Target, a DUF4426 domain-containing protein from Gammaproteobacteria: MNPAPVTRKLAGVMLALVLCQFGQAEQSVEVGGYTVHYSVVPSTFLQPSVAARHNIVRANNRAVITIAARHERSMKPPSQISGSFTNLLSQKIALEFKQIVEGDARYFIAAFLYTSEEPLTFRIQLHLADGPKSVTFKQAVYAL

Starting design, a 72-residue minibinder: SEAHRFSIAQLVAIIEIVAALRKGDVDKARRLLEEHRRSGRRPLTKEDFEYYLDFQPDPEIARKYLKDLFGQ

Backbone model:
């Protein structure tokens, strides 16, 4: 048995990397020069008129995911978004995003059916200025 | 309550402000809040953020700095 100092240092680096990954639950990610914010809330967070305008049903079993991407140098917003989530049964459900434009700001929102507190894995694809990028995150939707 | 129902623009402002608070960047959070105030929409209150955070993972860091944002 010959424990090398390099082996000990590599083990320490791997532990640090794992700890850094656990600290990344910030509901945003830096990708392609953009800061991409993502959030999932119950559909009942939306004002009734806003939900109706966008054909979103406000109900206890429906949630909305919101994606907002900003670039510090005011580059073009994402030109396209697509995505899906998987549930605990490994079922993949596509998200149908709608683009909301307010002045020069663009947001993407999608409504979906959910079961309270079930963790979901979201995979979102964005077409940014320098090409397609992916964002993956896990989140449960909490009902009131 | 009806006071905690949002337009999409308000929801996005909350999302971005909370993201700044999670990083401890209260100055950025204050600038974003001021930007929202200038938009002419209903002002966001501390209670709006607390309600939003009830539905978010790991809210404690954001709740900590929320007090600094509204504690002036």

The site spans target strands carrying His37, Ser39, Val41, Thr66 and Tyr107, a stretch of helix and loop around Phe45, and loops around Gln27 and Ala143. The binder meets it mainly with helix 1, helix 3 and the loops beside them. All structures here are computed, and every statement about binding is a prediction from a modeled interface, not a measurement.

Every change is in the binder. Each variant is made from and compared with the parent sequence, the best design up to that point.

## Positions 22 and 55

What happens with p.Arg22Pro and p.Phe55Ile? Computed binding goes down sharply. In helix 3, the binder's Phe55 lies against target Pro42, Phe45, Ala143 and Leu144, whereas Ile55 reaches only Val41 and Phe45. Pro22 gives up arginine's contact with target Glu26, and proline may also strain helix 1. Either change could be responsible.

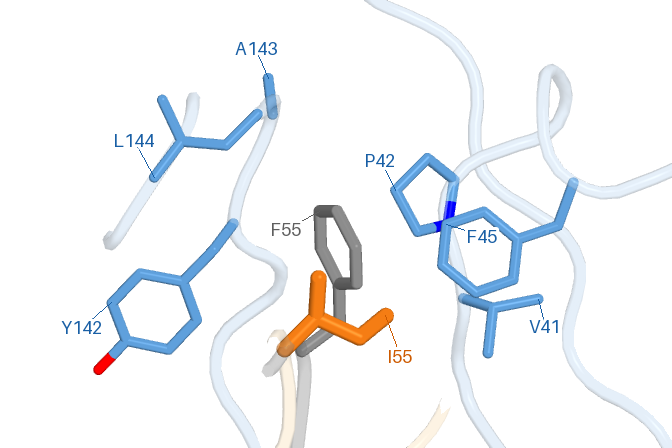
p.Phe55Ile near target Pro42, Phe45, Ala143 and Leu144, with the old side chain gray, the new one orange and target residues blue. The close-ups each come from a single predicted structure, whose polar contacts are dashed; the discussion ignores those that don't recur across predictions.

## Positions 6 and 52

How does the binder fare with p.Phe6Met and p.Tyr52Ala? Predicted binding is far weaker, and no reliable bound arrangement emerges. In the parent, the binder's loop residue Phe6 and helix 3 residue Tyr52 both rest on target Phe45, and Tyr52 also hydrogen-bonds to target Ser39. Removing both rings plausibly leaves Phe45 poorly covered.

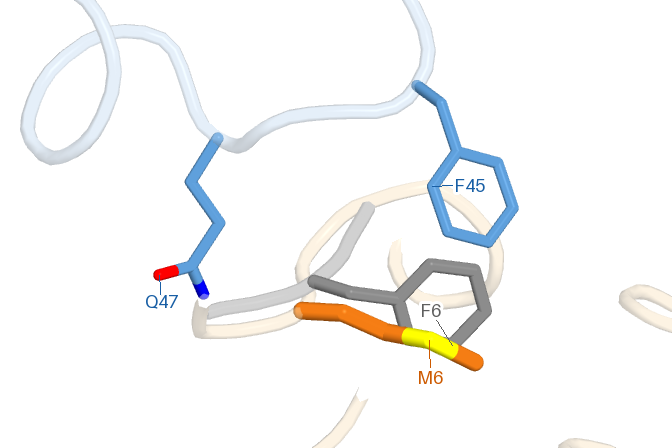
p.Phe6Met beside target Phe45 and Gln47.

## Positions 5 and 52

What do p.Arg5Leu and p.Tyr52Val do together? They are predicted to diminish binding greatly. Leu5 removes a positive charge near target Arg58 and touches target Leu46 and Gln47. Val52, however, only grazes target Phe45, losing Ser39 and Val41, and helix 1 sheds contacts too. Valine is probably too short to do tyrosine's work.

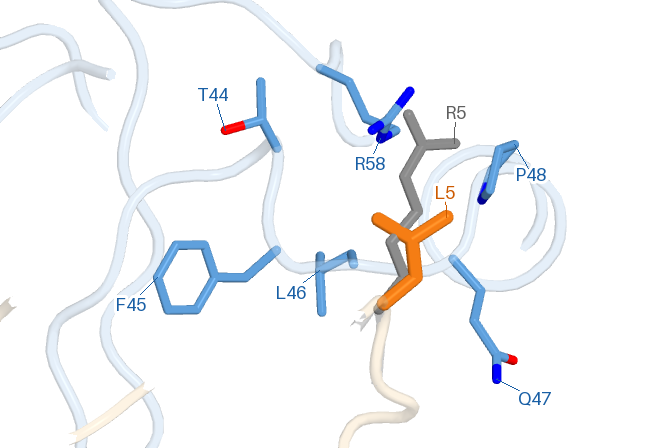
p.Arg5Leu near target Leu46, Gln47 and Arg58, with the old binder laid onto the new pose.

## Positions 11 and 55

What comes of p.Leu11Met with p.Phe55Trp? This variant is predicted to bind much more weakly. Met11, in helix 1, keeps target Val41 and adds Leu46, while Trp55 keeps phenylalanine's partners and adds target Tyr142. The contacts do not explain the loss, although the longer or bulkier side chains may fit awkwardly.

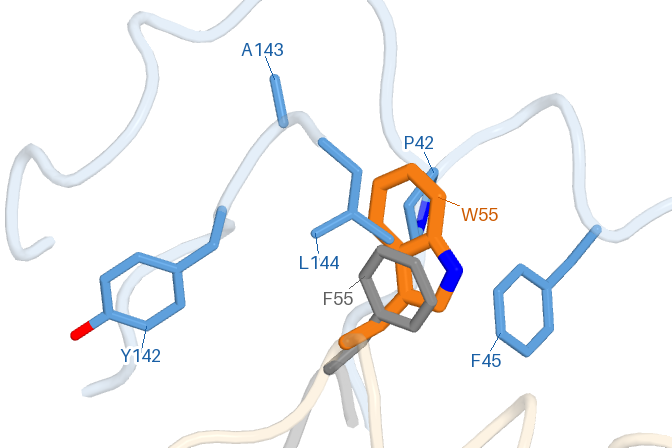
p.Phe55Trp among target Pro42, Phe45, Tyr142, Ala143 and Leu144.

## Positions 51 and 57

How does binding respond to p.Tyr51Phe and p.Pro57Val? The computed binding goes down. Phe51, in helix 3, sits on target Phe45 as tyrosine does. In the following loop, Pro57 brushes target Gln27 and Gln139, and Val57 brushes Ala25 instead. The binder's Ile15 also leaves target Thr66. Proline's rigidity may help position the loop, but the missing hydroxyl could matter too.

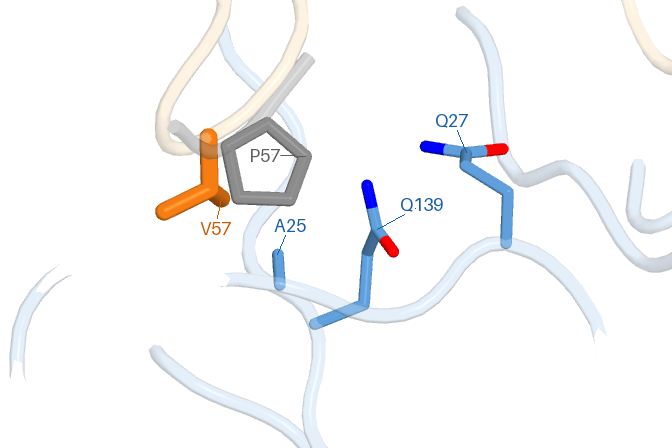
p.Pro57Val near target Ala25, Gln27 and Gln139.

## Positions 11 and 19

What if helix 1 carries p.Leu11His and p.Ala19His? The pair is predicted to be very harmful. His11 keeps target Val41, adds Phe45 and hydrogen-bonds to Thr66. His19, replacing an alanine that hardly meets the target, contacts His37 and hydrogen-bonds to Ser28. These new bonds may not repay the cost of removing polar rings from water, particularly beside hydrophobic Val41.

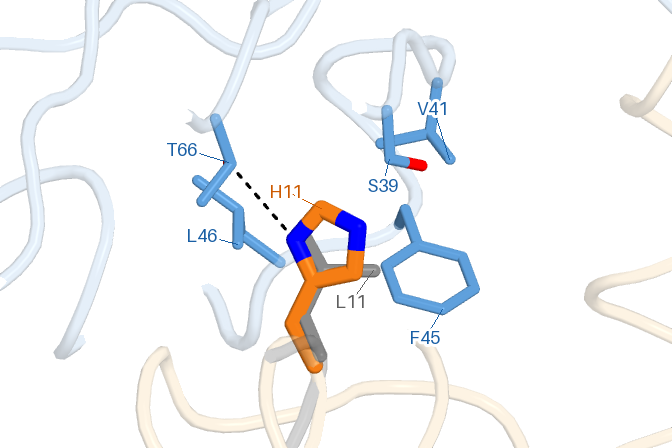
p.Leu11His with target Val41, Phe45 and Thr66.

## Positions 10 and 52

Where do p.Gln10Trp and p.Tyr52Phe leave the design? Its predicted binding is weaker. Phe52 still covers target Val41 and Phe45 but has no hydroxyl to offer Ser39. Trp10, in helix 1, finds no lasting partner, where glutamine skims target Gln47. The binder's Ala9 gains contacts, while its Phe6 loses the backbone hydrogen bond to target Phe45. The hydroxyl may matter, though this variant does not isolate it.

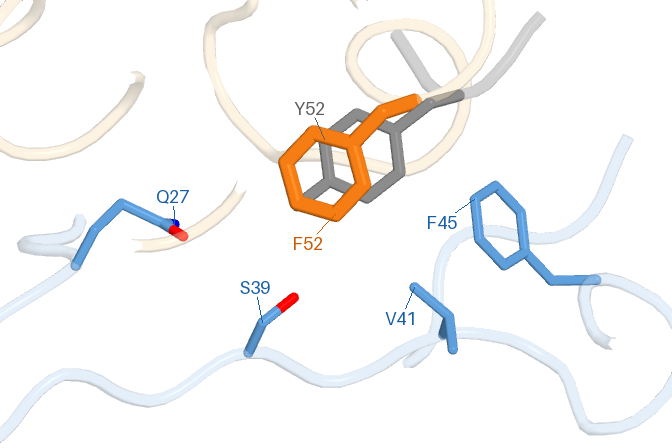
p.Tyr52Phe beside target Ser39, Val41 and Phe45.

## Positions 11 and 57

What is the effect of p.Leu11Ala and p.Pro57Ile? Computed binding falls steeply, and the binder cannot be placed with confidence. Alanine is probably too small to replace leucine against target Val41. Ile57 also removes a loop proline that only lightly touches the target, so the cause may be shared.

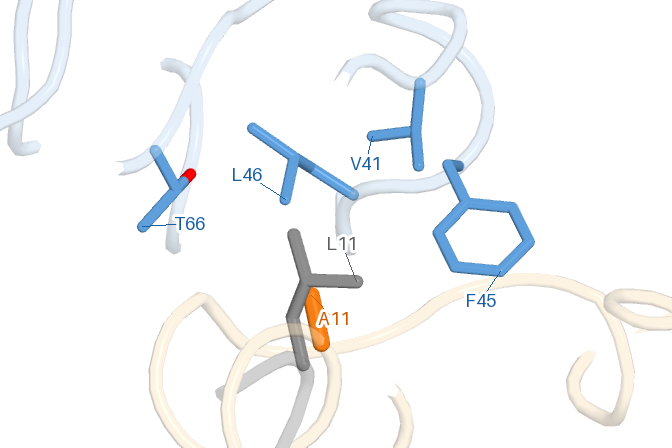
p.Leu11Ala near target Val41, Phe45, Leu46 and Thr66.

## Positions 8 and 22

How do p.Ile8Arg and p.Arg22Glu play out in helix 1? They are predicted to diminish binding severely, leaving the complex without a trustworthy model. The binder's Ile8 nestles among target Leu46, Val50, Ile100, Tyr107 and Ile109, a hydrophobic pocket likely to resist a charge. Glu22 could add repulsion, since the arginine it replaces lies against target Glu26.

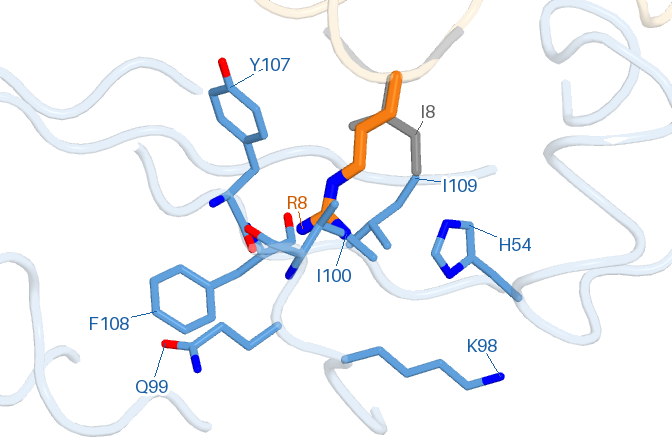
p.Ile8Arg near target His54, Ile100, Tyr107 and Ile109, with the variant laid onto the earlier design's pose.

## Positions 51 and 52

What follows from p.Tyr51Gln and p.Tyr52Lys in helix 3? Predicted binding is much weaker. Gln51 scarcely reaches target Phe45, and Lys52 keeps Val41 but loses Phe45 and the Ser39 hydrogen bond. The binder shifts, and its Ile8 parts from target Val50 and Ile100. Flexible polar chains seem a poor substitute for rings around Phe45.

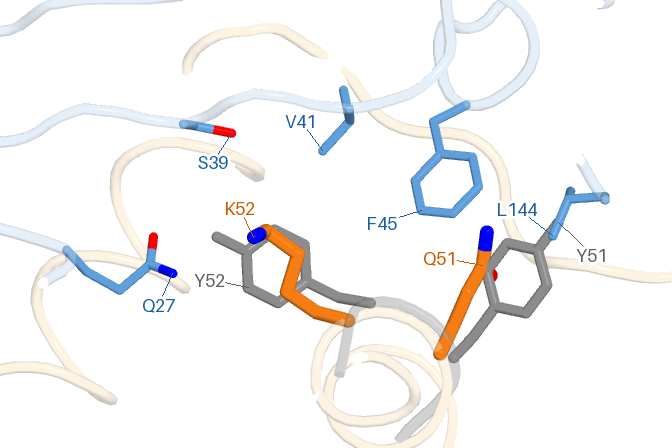
p.Tyr51Gln and p.Tyr52Lys near target Ser39, Val41 and Phe45.

## Positions 16 and 36

What happens with p.Glu16Ile and p.His36Trp? They are predicted to boost binding, and this variant becomes the parent sequence. Ile16, in helix 1, keeps glutamate's packing against target His37 and Arg70 but gives up the salt bridge to Arg70. Position 36, in helix 2, has no persistent target contact before or after, and the binder's Arg5 gains target Phe45. Nonpolar packing may be worth more here than the charge pair, or Trp36 may act through the binder's fold.

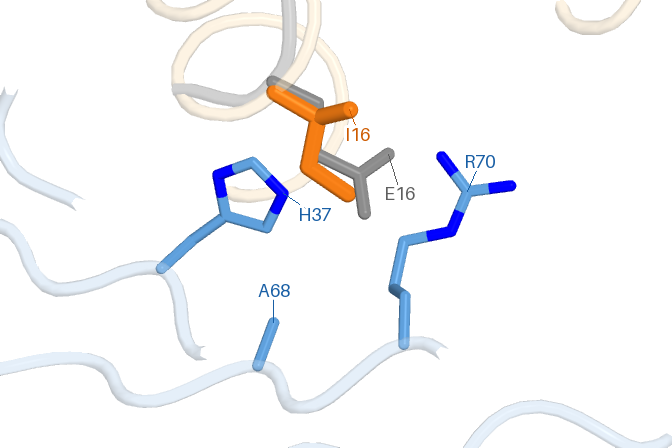
p.Glu16Ile beside target His37, Ala68 and Arg70.

## Positions 5 and 22

How does the new parent take p.Arg5Glu and p.Arg22Tyr? They are predicted to be harmless, with binding about the same, and neither is kept. Glu5 turns a like-charge encounter with target Arg58 into a salt bridge, but drops arginine's contacts with Thr44, Phase45 and Leu46. Tyr22 rests on target Ala25 and Gln27 without the hydrogen bonds arginine makes to them in this parent. Gains and losses may cancel.

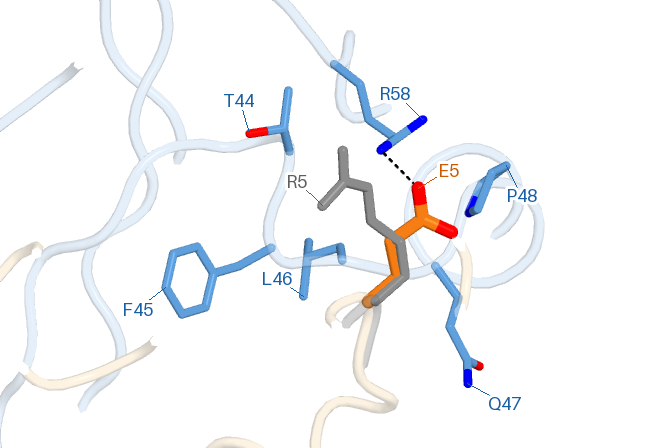
p.Arg5Glu with target Thr44, Phe45, Gln47 and Arg58.

## Positions 15 and 52

What do p.Ile15Leu and p.Tyr52Met bring? Computed binding goes down a long way, with no dependable placement of the binder. In the parent, helix 1's Ile15 lies on target Ser39 and Thr66, and leucine's different branching may alter that fit. Met52 is hydrophobic but lacks both the ring that meets target Phe45 and the hydroxyl that bonds to Ser39.

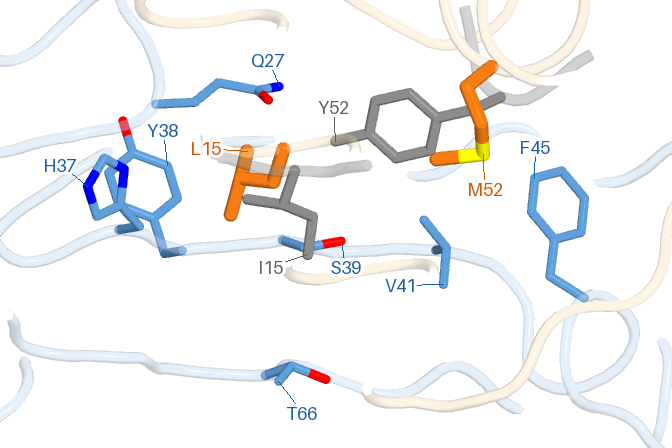
p.Ile15Leu and p.Tyr52Met near target Ser39, Val41, Phe45 and Thr66.

## Positions 11 and 56

How about p.Leu11Ile with p.Gln56Ile? The variant is predicted to bind far more weakly. Ile11 only skims target Val41 and its surroundings, where leucine packs against it. Just after helix 3, the binder's Gln56 hydrogen-bonds to target Gln27 and the backbone of Val40. Isoleucine's side chain cannot do so and makes no stable contact. Both losses probably count.

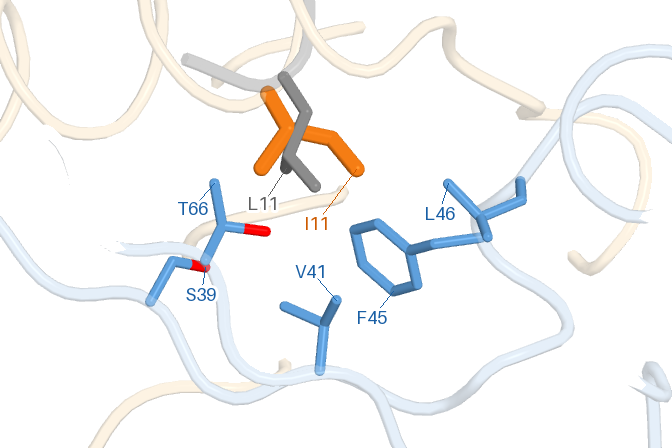
p.Leu11Ile near target Ser39, Val41, Leu46 and Thr66.

## Positions 5 and 55

What results from p.Arg5Glu and p.Phe55His? Predicted binding is stronger, and both changes pass into the parent sequence. Glu5 again forms the salt bridge with target Arg58. His55 keeps target Pro42, Phe45 and Ala143 and trades Leu144 for Tyr142, so a compact, flat ring appears to suit this spot. Because Glu5 with Tyr22 gives no net gain, either His55 helps here or Tyr22 masks a benefit there.

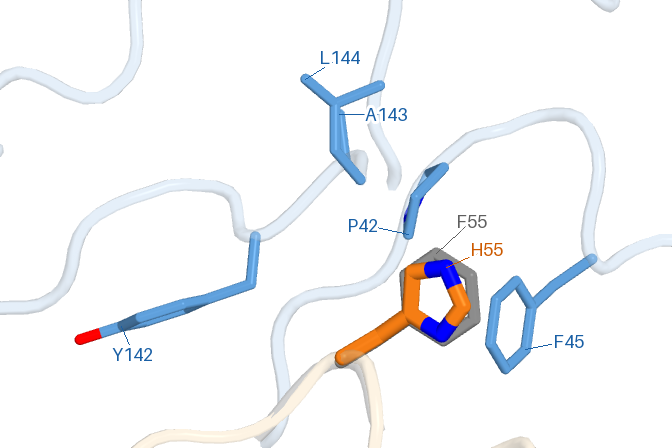
p.Phe55His among target Pro42, Phe45, Tyr142, Ala143 and Leu144.

## Positions 11 and 56 again

What do p.Leu11Phe and p.Gln56Ser do to this parent? They are predicted to be strongly harmful. Phe11 adds target Phe45 and Leu46 to Val41, while the short Ser56 loses the hydrogen bonds to target Gln27 and Val40. The binder's Glu5 loses its salt bridge, and its Phe6 loses the backbone bonds to target Phe45 and Gln47. The larger ring may push that loop away.

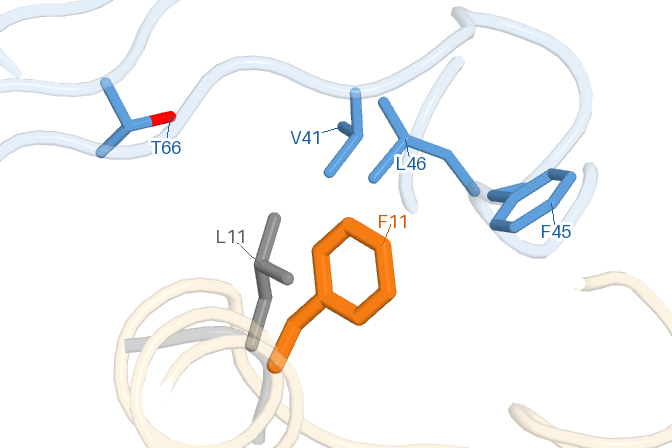
p.Leu11Phe against target Val41, Phe45 and Leu46.

## Positions 16 and 58

What is the outcome of p.Ile16Glu and p.Asp58Gly? Computed binding goes down. Glu16 keeps target His37 and restores the salt bridge to Arg70. The binder's loop residue 58 loses a faint contact with target Ala25, and its His55 leaves target Tyr142 and Ala143. The result fits a preference for isoleucine at 16, but glycine may also loosen the loop after helix 3.

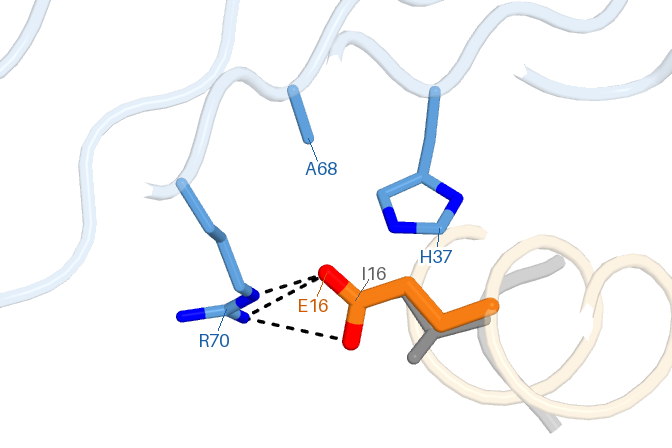
p.Ile16Glu beside target His37, Ala68 and Arg70.

## What the predictions favor

The best design overall carries p.Arg5Glu, p.Glu16Ile, p.His36Trp and p.Phe55His. It is predicted to bind more tightly than the start, and its interface is modeled with confidence.

Final sequence: SEAHEFSIAQLVAIIIIVAALRKGDVDKARRLLEEWRRSGRRPLTKEDFEYYLDHQPDPEIARKYLKDLFGQ

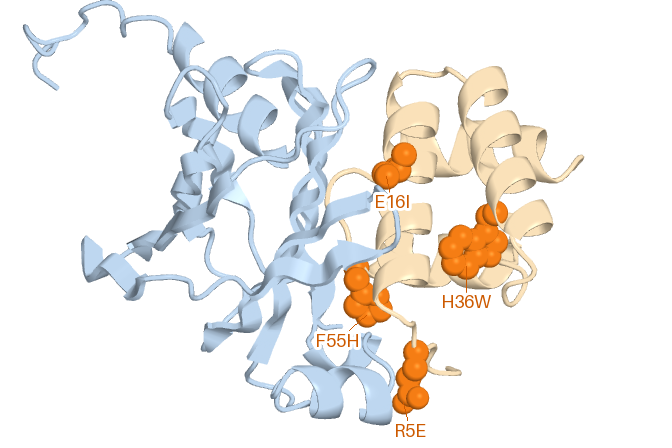
The final complex, with the target pale blue, the binder pale orange and side chains that differ from the start as orange spheres.

Since changes always come in pairs, preferences at single positions are inferences. In helix 1, the predictions favor hydrophobic side chains of the right shape: Ile8 in the pocket by target Val50, Ile100 and Ile109, Leu11 on target Val41, Ile15 on target Ser39 and Thr66, and Ile16 on target His37.

Around target Phase45 they favor rings at binder positions 6, 51, 52 and 55, with tyrosine at 52 for its hydrogen bond to target Ser39. At 55, histidine accompanies a predicted gain, while isoleucine and tryptophan accompany large losses. Polar support comes from the binder's Gln56, bonded to target Gln27 and Val40, its Phe6 backbone, and its Glu5 facing target Arg58.

The predictions argue against a charge at binder position 8, proline at 22, and replacing Leu11, Tyr52, Gln56 or Pro57. They also caution against adding bulk or polar groups just to gain contacts, since variants that touch more of this target can still be predicted to bind more weakly.